The binder covers a mixed surface on this target: part strand, part helix, part loop, with greasy side chains next to a good deal of charge, mostly lysine and arginine where the light chain sits. The target is a DUF1292 domain-containing protein from Paenibacillus, and the binder is an antibody Fv. Every structure and every binding outcome below comes out of a model; nothing here has been measured at the bench.

Target: MTQPNVKVLHDLKDSFGNEIILFDEQGESTAYRILAEFEHESLAYAVIQSKELQKEGEVAIFRIVRNEDGAPELETIEDDDEWETVSELYDEMTVPSDLE
Starting Fv, VH then VL: VH: EVQLQQSGTVLARPGTSVKMSCKASGYSIIFLHIHWVKQRPGQGLEWIGSILPAYGETNYKQKFKGKAKLTAVTSASTAYMEVNSLTNEDSAVYYCTRWTPYFNFAYWGQGTLVTVSA VL: DIQMTQTTSSLSASLGDRVTIGCRASQDIDDDVNWYQQKPDGAVRLLIYYANRLYSGVPSRFSGSGSGTHFSLTISNLEQEDIGTYFCHQFDWDGVTFGSGTKLEIK

Here is the predicted structure of the unmutated complex.
Amino acid sequence: MTQPNVKVLHDLKDSFGNEIILFDEQGESTAYRILAEFEHESLAYAVIQSKELQKEGEVAIFRIVRNEDGAPELETIEDDDEWETVSELYDEMTVPSDLE
Amino acid sequence: EVQLQQSGTVLARPGTSVKMSCKASGYSIIFLHIHWVKQRPGQGLEWIGSILPAYGETNYKQKFKGKAKLTAVTSASTAYMEVNSLTNEDSAVYYCTRWTPYFNFAYWGQGTLVTVSA
Amino acid sequence: DIQMTQTTSSLSASLGDRVTIGCRASQDIDDDVNWYQQKPDGAVRLLIYYANRLYSGVPSRFSGSGSGTHFSLTISNLEQEDIGTYFCHQFDWDGVTFGSGTKLEIK
């Protein structure tokens, strides 16, 4: 058994509770359940999921950053290697062997 | 392989409490949702509630608020349920199960039989 | 709260039969329905998720259909190992509801 070495965070949960609402370019809102927040290599990450993503067995992964007012915000992970690393960490903590 | 191992049969007296366990062998439960389900003899499955261990986030069916208490110890990969003020109505098999990314309950524990008798 | 109704509490069928088990939701739940089999020894396994998706390792003689408020589980070519109780299940982040179950026996 391997347990990844991550620090659990609650920055989004403290500010928003269990869900966060995101808006697309057209102003349409979608609710996302906050599944995990953790720190890895001094960067903060959030794993969130909409109902649509849940049906596909997928999650959305973002960096958590602080704006000028100190409030948490989500930032897109542009580096594919970074995204894959964080995705694999989350999978190790959540995808049981029964899905193989 | 056993993915969720539950504690053994309990014989309890009315008015007491029981605490049962659900251990995940070989993996972390920190970001998993662990759910508990009650089944009285000859009856169907009844959802009790859930816990997300990383945050202590619990949800309970209304009738079980104050009756059942869900906790977890992440370093031991173990979730717990305590049922208080036991009566004959609490005699049941209690299952734990875990949520997958699809909200599926693909893996279930073997169940803990609780018998409440004078 | 959402209620899940299985009006048939038990069924008797013969080997090789096609059996259909129904489930109704008290309100529109789209396809947020799973089906489970509970064996006589108490073991529970997932069969169908999101109304019509077959779970890995489940025989293809099991199938699910429906959306909205009406759902069904079909077992084609019934086998002895299919004895058990079948539950529909509605889920949401904040709560879960099971149907009352339909017990399947072989005559």
């Amino acid at each position: 058994m391997t347990q990844p070495n991550v620090k659990v965070l609650h920055d989004l949960k403290d500010s928003f509770g269990n869900e966060i609402i995101l808006f697309d370019e057209q102003g349409e809102s979608t609710a996302y359940r906050i599944l995990a927040e953790f720190e890895h290599e001094s960067l903060a990450y959030a794993v969130i999921q909409s109902k649509e993503l849940q049906k596909e067995g997928e999650v959305a992964i973002f960096r958590i950053v602080r704006n000028e007012d100190g409030a948490p915000e989500l930032e897109t992970i542009e580096d594919d290697d970074e995204w894959e690393t964080v995705s694999e960490l989350y999978d190790e903590m959540t995808v049981p062997s029964d899905l193989e | 392989e056993v993915q969720l191992q539950q504690s053994g049969t309990v014989l309890a007296r009315p008015g007491t409490s029981v605490k049962m366990s659900c251990k995940a062998s070989g993996y972390s439960i920190i970001f998993l949702h662990i759910h508990w389900v009650k089944q009285r003899p000859g009856q169907g499955l009844e959802w009790i509630g859930s816990i997300l261990p990383a945050y202590g986030e619990t949800n309970y069916k209304q009738k079980f608020k104050g009756k059942a208490k869900l906790t977890a110890v992440t370093s031991a990969s173990t979730a717990y349920m305590e049922v208080n003020s036991l009566t004959n109505e609490d005699s049941a098999v209690y299952y734990c199960t875990r949520w997958t990314p699809y909200f599926n309950f693909a893996y279930w524990g073997q169940g803990t039989l609780v018998t409440v008798s004078a | 709260d959402i209620q899940m109704t299985q009006t048939t509490s038990s069924l008797s069928a013969s080997l090789g039969d096609r059996v259909t088990i129904g489930c109704r939701a008290s309100q529109d739940i789209d396809d947020d329905v799973n089906w489970y089999q509970q064996k006589p020894d108490g073991a529970v396994r997932l069969l169908i998720y999101y109304a019509n998706r077959l779970y890995s390792g489940v025989p293809s003689r099991f199938s699910g259909s429906g959306s909205g408020t009406h759902f069904s589980l079909t077992i084609s070519n019934l086998e002895q190992e299919d004895i058990g109780t079948y539950f529909c299940h509605q889920f949401d982040w904040d709560g879960v509801t099971f149907g009352s179950g339909t017990k399947l026996e072989i005559k």

Numbering simply counts along each chain as shown, so it isn't an antibody scheme. H: and L: mark binder residues; target residues carry no prefix and are called the target's.

In the starting model, H:F31 sits among the target's A36, F38 and M93. H:Y55 covers V8, H10 and K13 and hydrogen-bonds to the backbone of L9 and E37. H:E57 forms salt bridges with K13 and R33. On the light chain, L:D30 and L:D31 pair with K55, L:D32 with K51 and L:D94 with R33, while L:W93 lies against R33. Each trial changes the baseline, meaning the best design so far.

Trial 1 combines S to H at position H:28 with Y to I at position L:50. H:S28, in the first heavy loop, only grazes the target's Q3 and M93; L:Y50 hydrogen-bonds to Q54 and rests on K55. Seemingly, the double mutant's predicted affinity for the target is lower than the baseline's. H:H28 finds no lasting contact, and L:I50 keeps K55 but loses the bond to Q54. Isoleucine's side chain can't hydrogen-bond, which may be part of the cost. The baseline stays.

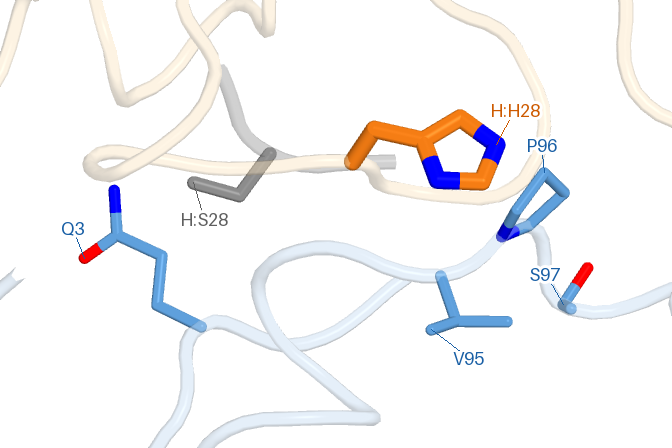
S to H at position H:28, near the target's Q3, V95, P96 and S97; old side chain gray, new one orange, target residues blue. Only one of the repeated predictions is pictured each time, with dashes for its possible hydrogen bonds; the description keeps to bonds found in a majority of the models.

Trial 2 pairs L to W at position H:32 with F to S at position L:91. H:L32 lies against the target's T94, and L:F91 makes a marginal contact with Q54. In comparison to the baseline, the binder carrying both mutations shows a large predicted loss of affinity for the target. Yet H:W32 still covers T94 and adds a hydrogen bond to it, while L:S91 touches nothing. The contacts don't explain a drop this size, and the two mutations can't be separated. Neither is kept.

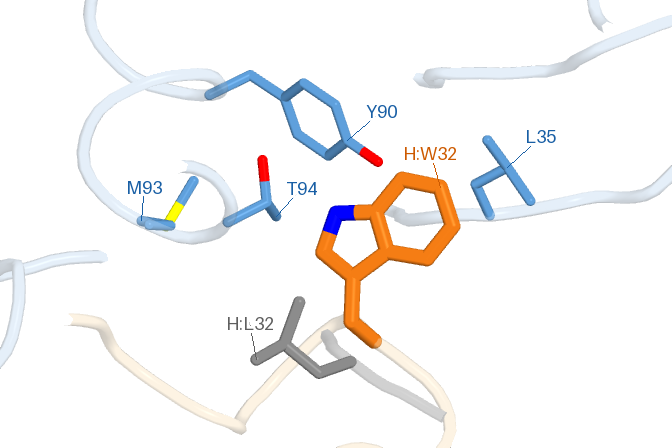
L to W at position H:32, with the target's L35, Y90, M93 and T94.

Trial 3 takes R to K at position H:98 and W to D at position L:93. H:R98 rests on the target's P96, and L:W93 on R33. It is this double mutant whose binding is assessed here, and that binding is predicted to be weaker than the baseline's. H:K98 is left with a faint touch on T94, and L:D93 reaches nothing, despite the arginine nearby. A short acid probably can't replace the broad surface of a tryptophan. H:E57 also loses its salt bridge with R33. The baseline stands.

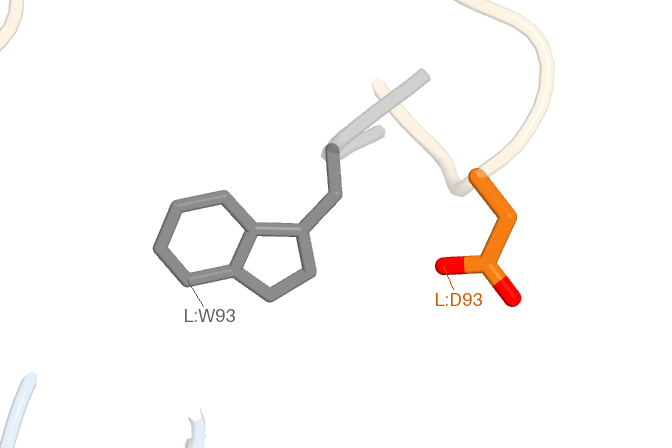
W to D at position L:93, with the old binder laid onto the new pose; no target residue is close enough to be drawn.

Trial 4 is a single mutation, F to M at position H:31, the residue set among the target's A36, F38 and M93. Following F to M, predicted binding to the target is strongly reduced. H:M31 still meets A36 and M93 and gains V8, but F38 is gone, and so is the hydrogen bond from the backbone of H:P101 to Q49. Methionine is greasy enough; what it lacks is the flat aromatic ring, which this patch seems to like. The phenylalanine stays.

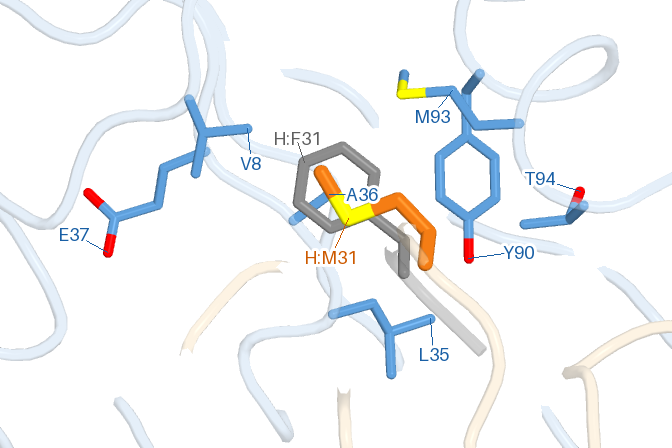
F to M at position H:31, with the target's V8, L35, A36, E37, Y90, M93 and T94.

Let's talk about trial 5: L to T at position H:32, Y to V at position H:102 and D to L at position L:92. The old residues touch the target's T94, G57 and, only lightly, K51. Together the three hurt predicted binding badly. H:T32 keeps T94, H:V102 has only light contacts around G57, and L:L92 stays at the edge of K51. Swapping an acid for a greasy side chain beside a lysine is a plausible cost, but three mutations at once leave the blame open. None is carried forward.

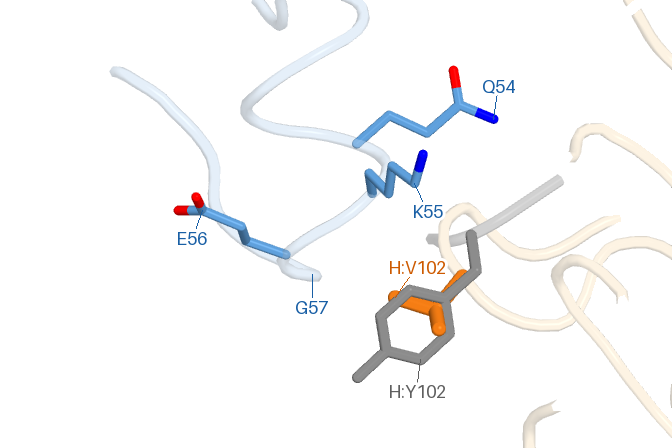
Y to V at position H:102, with the target's Q54, K55, E56 and G57.

Trial 6 is Y to M at position H:55, the second-loop tyrosine that covers the target's V8, H10 and K13 and hydrogen-bonds to the backbone of L9 and E37. Mutant Y to M at H:55, reference the baseline: predicted equivalent. That is surprising, because H:M55 loses those hydrogen bonds and H:E57 loses its salt bridge with K13. In return, the methionine lies against K13, A36 and E37, and perhaps its flexible, greasy chain makes up the difference. With no gain, the tyrosine stays.

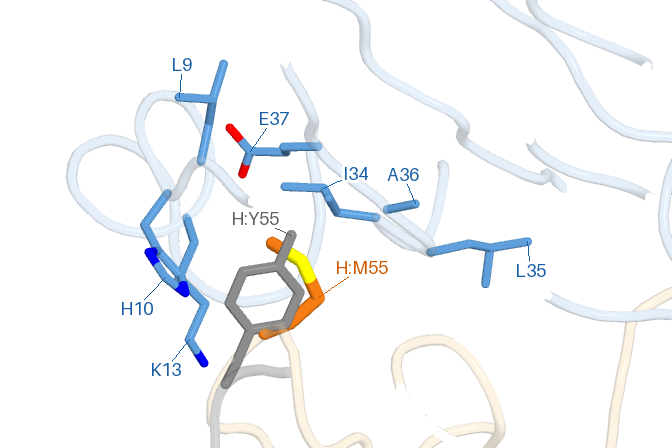
Y to M at position H:55, with the target's L9, H10, K13, I34, L35, A36 and E37.

Trial 7 brings back L to T at position H:32, now with H to F at position H:33 and F to I at position H:103. H:L32 touches the target's T94; the other two touch nothing steadily. Seemingly, the triple mutant's predicted affinity is higher than the baseline's. H:T32 keeps T94, H:F33 now lies on R33, and H:I103 still makes no contact. H:R98 also gains a hydrogen bond to the backbone of T94. An aromatic ring can sit well against an arginine, so H:F33 is a reasonable candidate for the gain, though it isn't isolated. All three join the baseline.

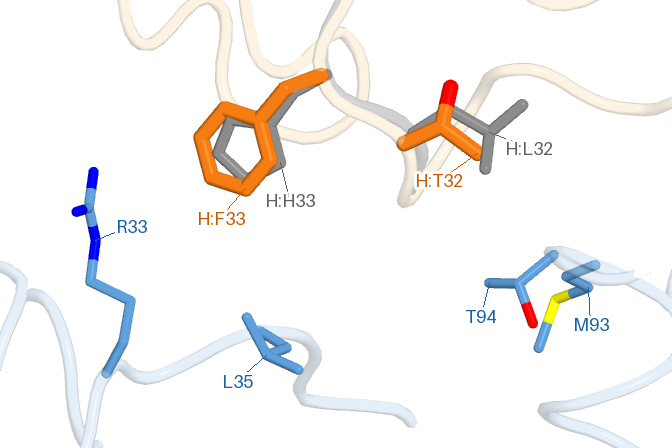
L to T at position H:32 and H to F at position H:33, with the target's R33, L35, M93 and T94.

Trial 8 makes W to S at position H:99 and G to N at position L:95. H:W99 leans on the target's L35 and Q54; L:G95 has no steady contact. In comparison to the baseline, the binder carrying both shows a predicted gain in affinity for the target. Neither new residue touches the target, and H:Y102 even loses its contacts with Y90 and D91. So the contacts don't explain the gain, and a contact count would have pointed the other way. Both mutations are kept.

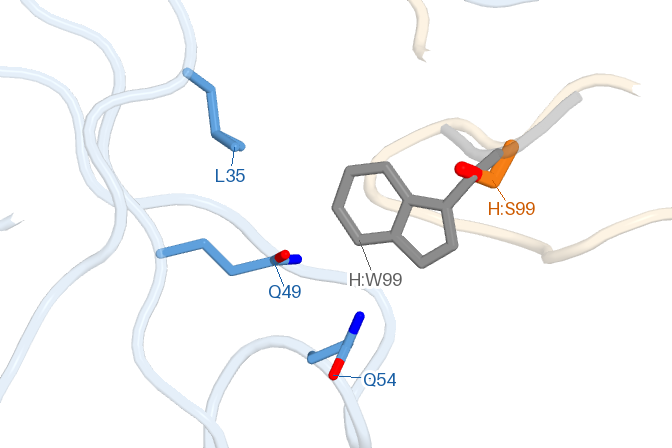
W to S at position H:99, with the target's L35, Q49 and Q54.

Trial 9 tries L to I at position H:52, Y to F at position H:107 and Y to F at position L:50. H:L52 brushes the target's K13, I34 and L35, H:Y107 touches L99, and L:Y50 rests on K55. It is this triple mutant whose binding is assessed, and it is predicted to be weaker than the baseline's. H:I52 keeps only a brush with K13, H:F107 loses L99, and L:F50 adds Q54. Elsewhere H:E57 loses its salt bridge with R33, and losing that charge pairing fits the drop. The baseline is unchanged.

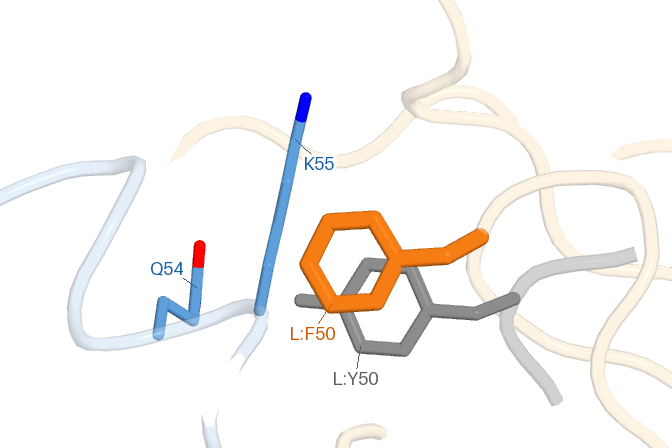
Y to F at position L:50, with the target's Q54 and K55.

Trial 10 puts S to R at position H:28, E to Y at position H:57 and D to Y at position L:30. H:S28 grazes the target's Q3 and M93, H:E57 bridges K13 and R33, and L:D30 bridges K55. Following these mutations, predicted binding to the target is strongly reduced. H:R28 actually gains a lot, with hydrogen bonds to T2 and new contacts with Q3, P4 and M93. But H:Y57 and L:Y30 give up salt bridges to three basic residues, and that is the likeliest reason. All three are dropped.

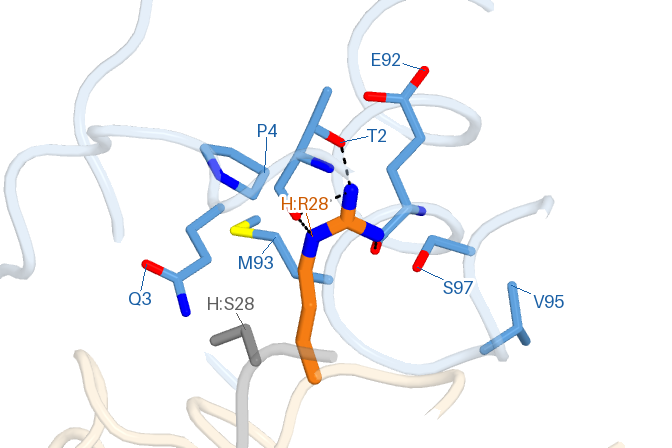
S to R at position H:28, with the target's T2, Q3, P4, E92, M93, V95 and S97.

Let's talk about trial 11: W to Y at position L:93 and D to N at position L:94. The tryptophan lies on the target's R33, Q49 and S50, and the aspartate forms a salt bridge with R33. The pair doesn't change predicted binding to the target. L:Y93 stays on R33, reaches Q54 and hydrogen-bonds to Q49, while L:N94 swaps the salt bridge for a hydrogen bond to R33. An aromatic ring and a polar partner are both still there, which may be why little changes. The baseline stays.

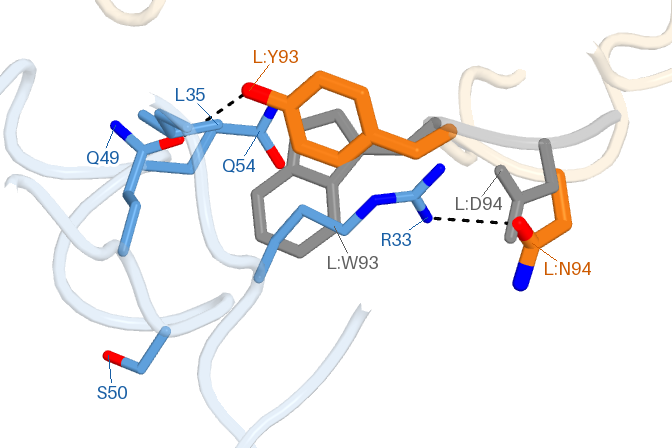
W to Y at position L:93 and D to N at position L:94, with the target's R33, L35, Q49, S50 and Q54.

Trial 12 combines F to Y at position H:31, Y to N at position H:102 and F to M at position L:91. H:F31 nestles among the target's A36, F38, Y90 and M93; H:Y102 covers G57 and V95 and hydrogen-bonds to D91; L:F91 skims K51 and Q54. Triple mutant against the baseline: predicted equivalent. H:Y31 keeps every contact and adds a hydrogen bond to the backbone of E37, H:N102 retains little, and L:M91 touches nothing. Gains and losses may cancel, but the trial can't show that. Nothing is carried forward.

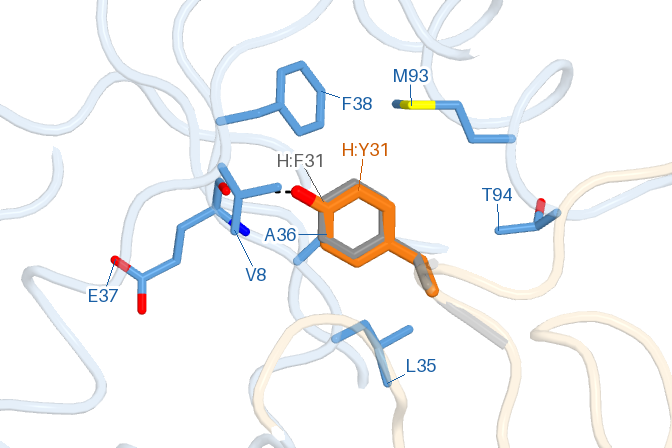
F to Y at position H:31, with the target's V8, L35, A36, E37, F38, M93 and T94.

Trial 13 is F to I at position L:91 alone, where the phenylalanine has slight contact with the target's K51 and Q54. Seemingly, the mutant's predicted affinity is the same as the baseline's. L:I91 still skims Q54, and a few heavy-chain contacts trade places. With so little contact to begin with, a smaller greasy residue probably has little to lose. The phenylalanine remains.

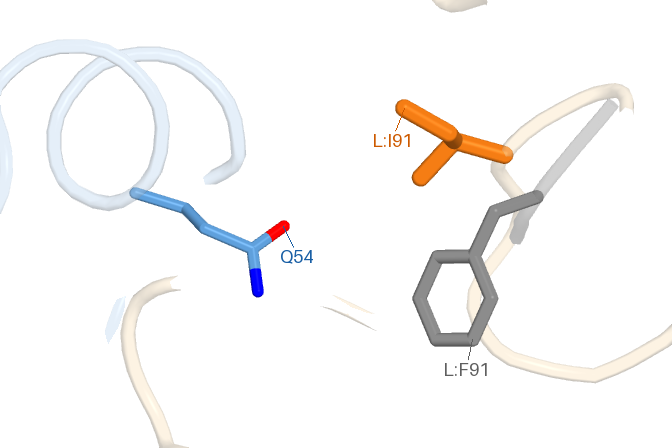
F to I at position L:91, with the target's Q54.

Trial 14 is Y to N at position H:107, where the tyrosine touches the target's L99, next to the end of the chain shown. In comparison to the baseline, the binder carrying Y to N shows a predicted gain in affinity for the target. H:N107 has no steady contact. Meanwhile the backbone of H:S28 bonds to that of M93, H:F31 reaches V8 and H:T100 reaches V95. The contact with L99 seems expendable, though how asparagine brings about the other shifts isn't clear. It joins the baseline.

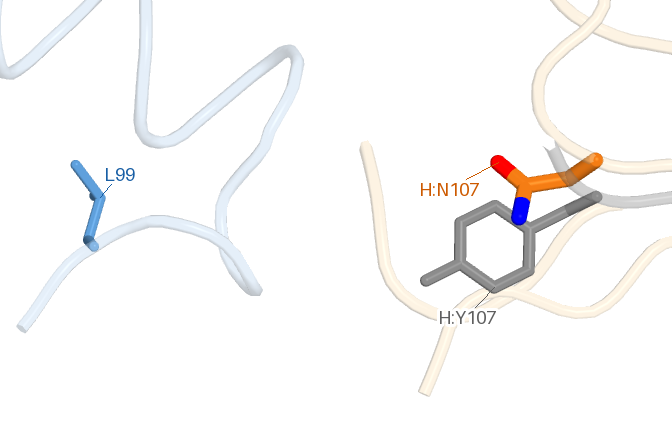
Y to N at position H:107, with the target's L99.

Trial 15 takes F to L at position H:31, T to L at position H:32 and Y to D at position H:102. H:F31 touches the target's V6, V8, A36, F38 and M93; H:T32 touches T94; H:Y102 covers G57, E58, V59 and V95 and hydrogen-bonds to D91. It is this triple mutant whose binding is assessed, and it is predicted to be weaker than the baseline's. The whole pose shifts. H:L31 loses V6, V8 and F38, H:L32 keeps T94, and H:D102 moves to P96 and S97. An acid near the target's own D91 is a likely source of repulsion, though the three can't be untangled. The baseline holds.

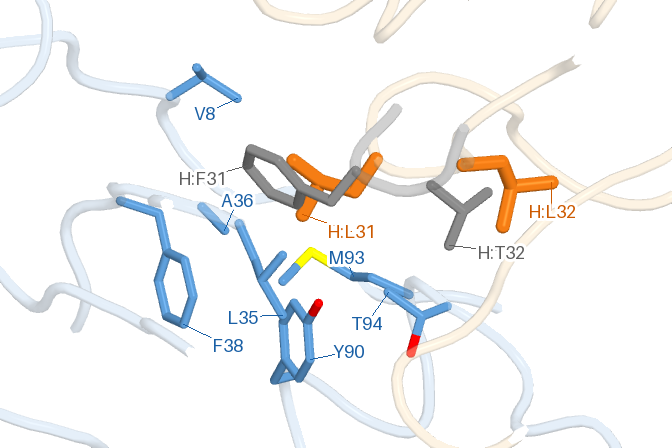
F to L at position H:31 and T to L at position H:32, with the target's V8, L35, A36, F38, Y90, M93 and T94.

Trial 16 is L to F at position H:52, where the leucine lightly touches the target's K13, I34 and L35. Following L to F, predicted binding to the target is reduced. H:F52 makes firmer contact with L35, but H:F33 comes off R33, and H:Y55 loses V8 and its hydrogen bond to the backbone of L9. The bulkier ring may be crowding its neighbours. The leucine stays.

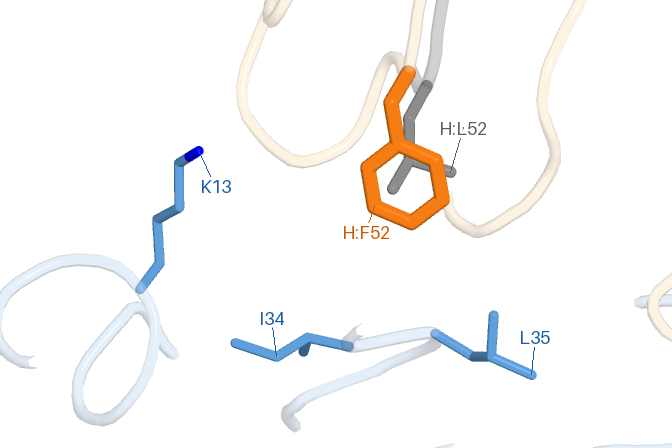
L to F at position H:52, with the target's K13, I34 and L35.

That leaves the design from trial 14 as the overall best, predicted to bind far better than the start. It carries T32, F33, S99, I103 and N107 on the heavy chain and N95 on the light chain, and its interface is modelled with confidence.

Final Fv, VH then VL: VH: EVQLQQSGTVLARPGTSVKMSCKASGYSIIFTFIHWVKQRPGQGLEWIGSILPAYGETNYKQKFKGKAKLTAVTSASTAYMEVNSLTNEDSAVYYCTRSTPYINFANWGQGTLVTVSA VL: DIQMTQTTSSLSASLGDRVTIGCRASQDIDDDVNWYQQKPDGAVRLLIYYANRLYSGVPSRFSGSGSGTHFSLTISNLEQEDIGTYFCHQFDWDNVTFGSGTKLEIK

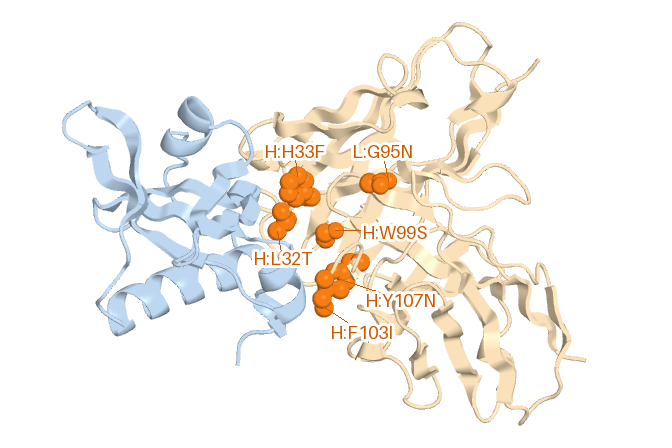
The whole final complex, target pale blue and binder pale orange, with the side chains that differ from the start as orange spheres.

So what does this target want from a binder? The predictions favor an aromatic at H:31, against V8, A36, F38 and M93: methionine alone is costly there, leucine appears in a losing set, and tyrosine is tolerated in a mixed one. They favor acids facing the basic residues: H:E57 toward K13, L:D31 and L:D32 toward K55, L:D92 toward K51. Losing H:E57 and L:D30 together goes with a large drop, though H:R28 came along too. At L:93 an aromatic looks best over R33, and at L:94 either aspartate or asparagine will do.

H:F33 on R33 and H:T32 on T94 belong to the best design, but threonine also appears in a badly losing set, so it's no guarantee by itself. H:Y55 makes many contacts, yet methionine matches it. H:Y102 is worth keeping: asparagine gets by in company, while valine and aspartate both sit in losing sets. Keep H:L52 too, since phenylalanine there costs affinity on its own.

What to avoid is extra bulk at H:52, an acid at H:102 close to D91, and judging a mutation by its own contacts alone. H:N107 wins while touching nothing, and H:S99 is part of a winning pair in the same way. All of this is what the model prefers, and whether any of these designs really binds is still unknown.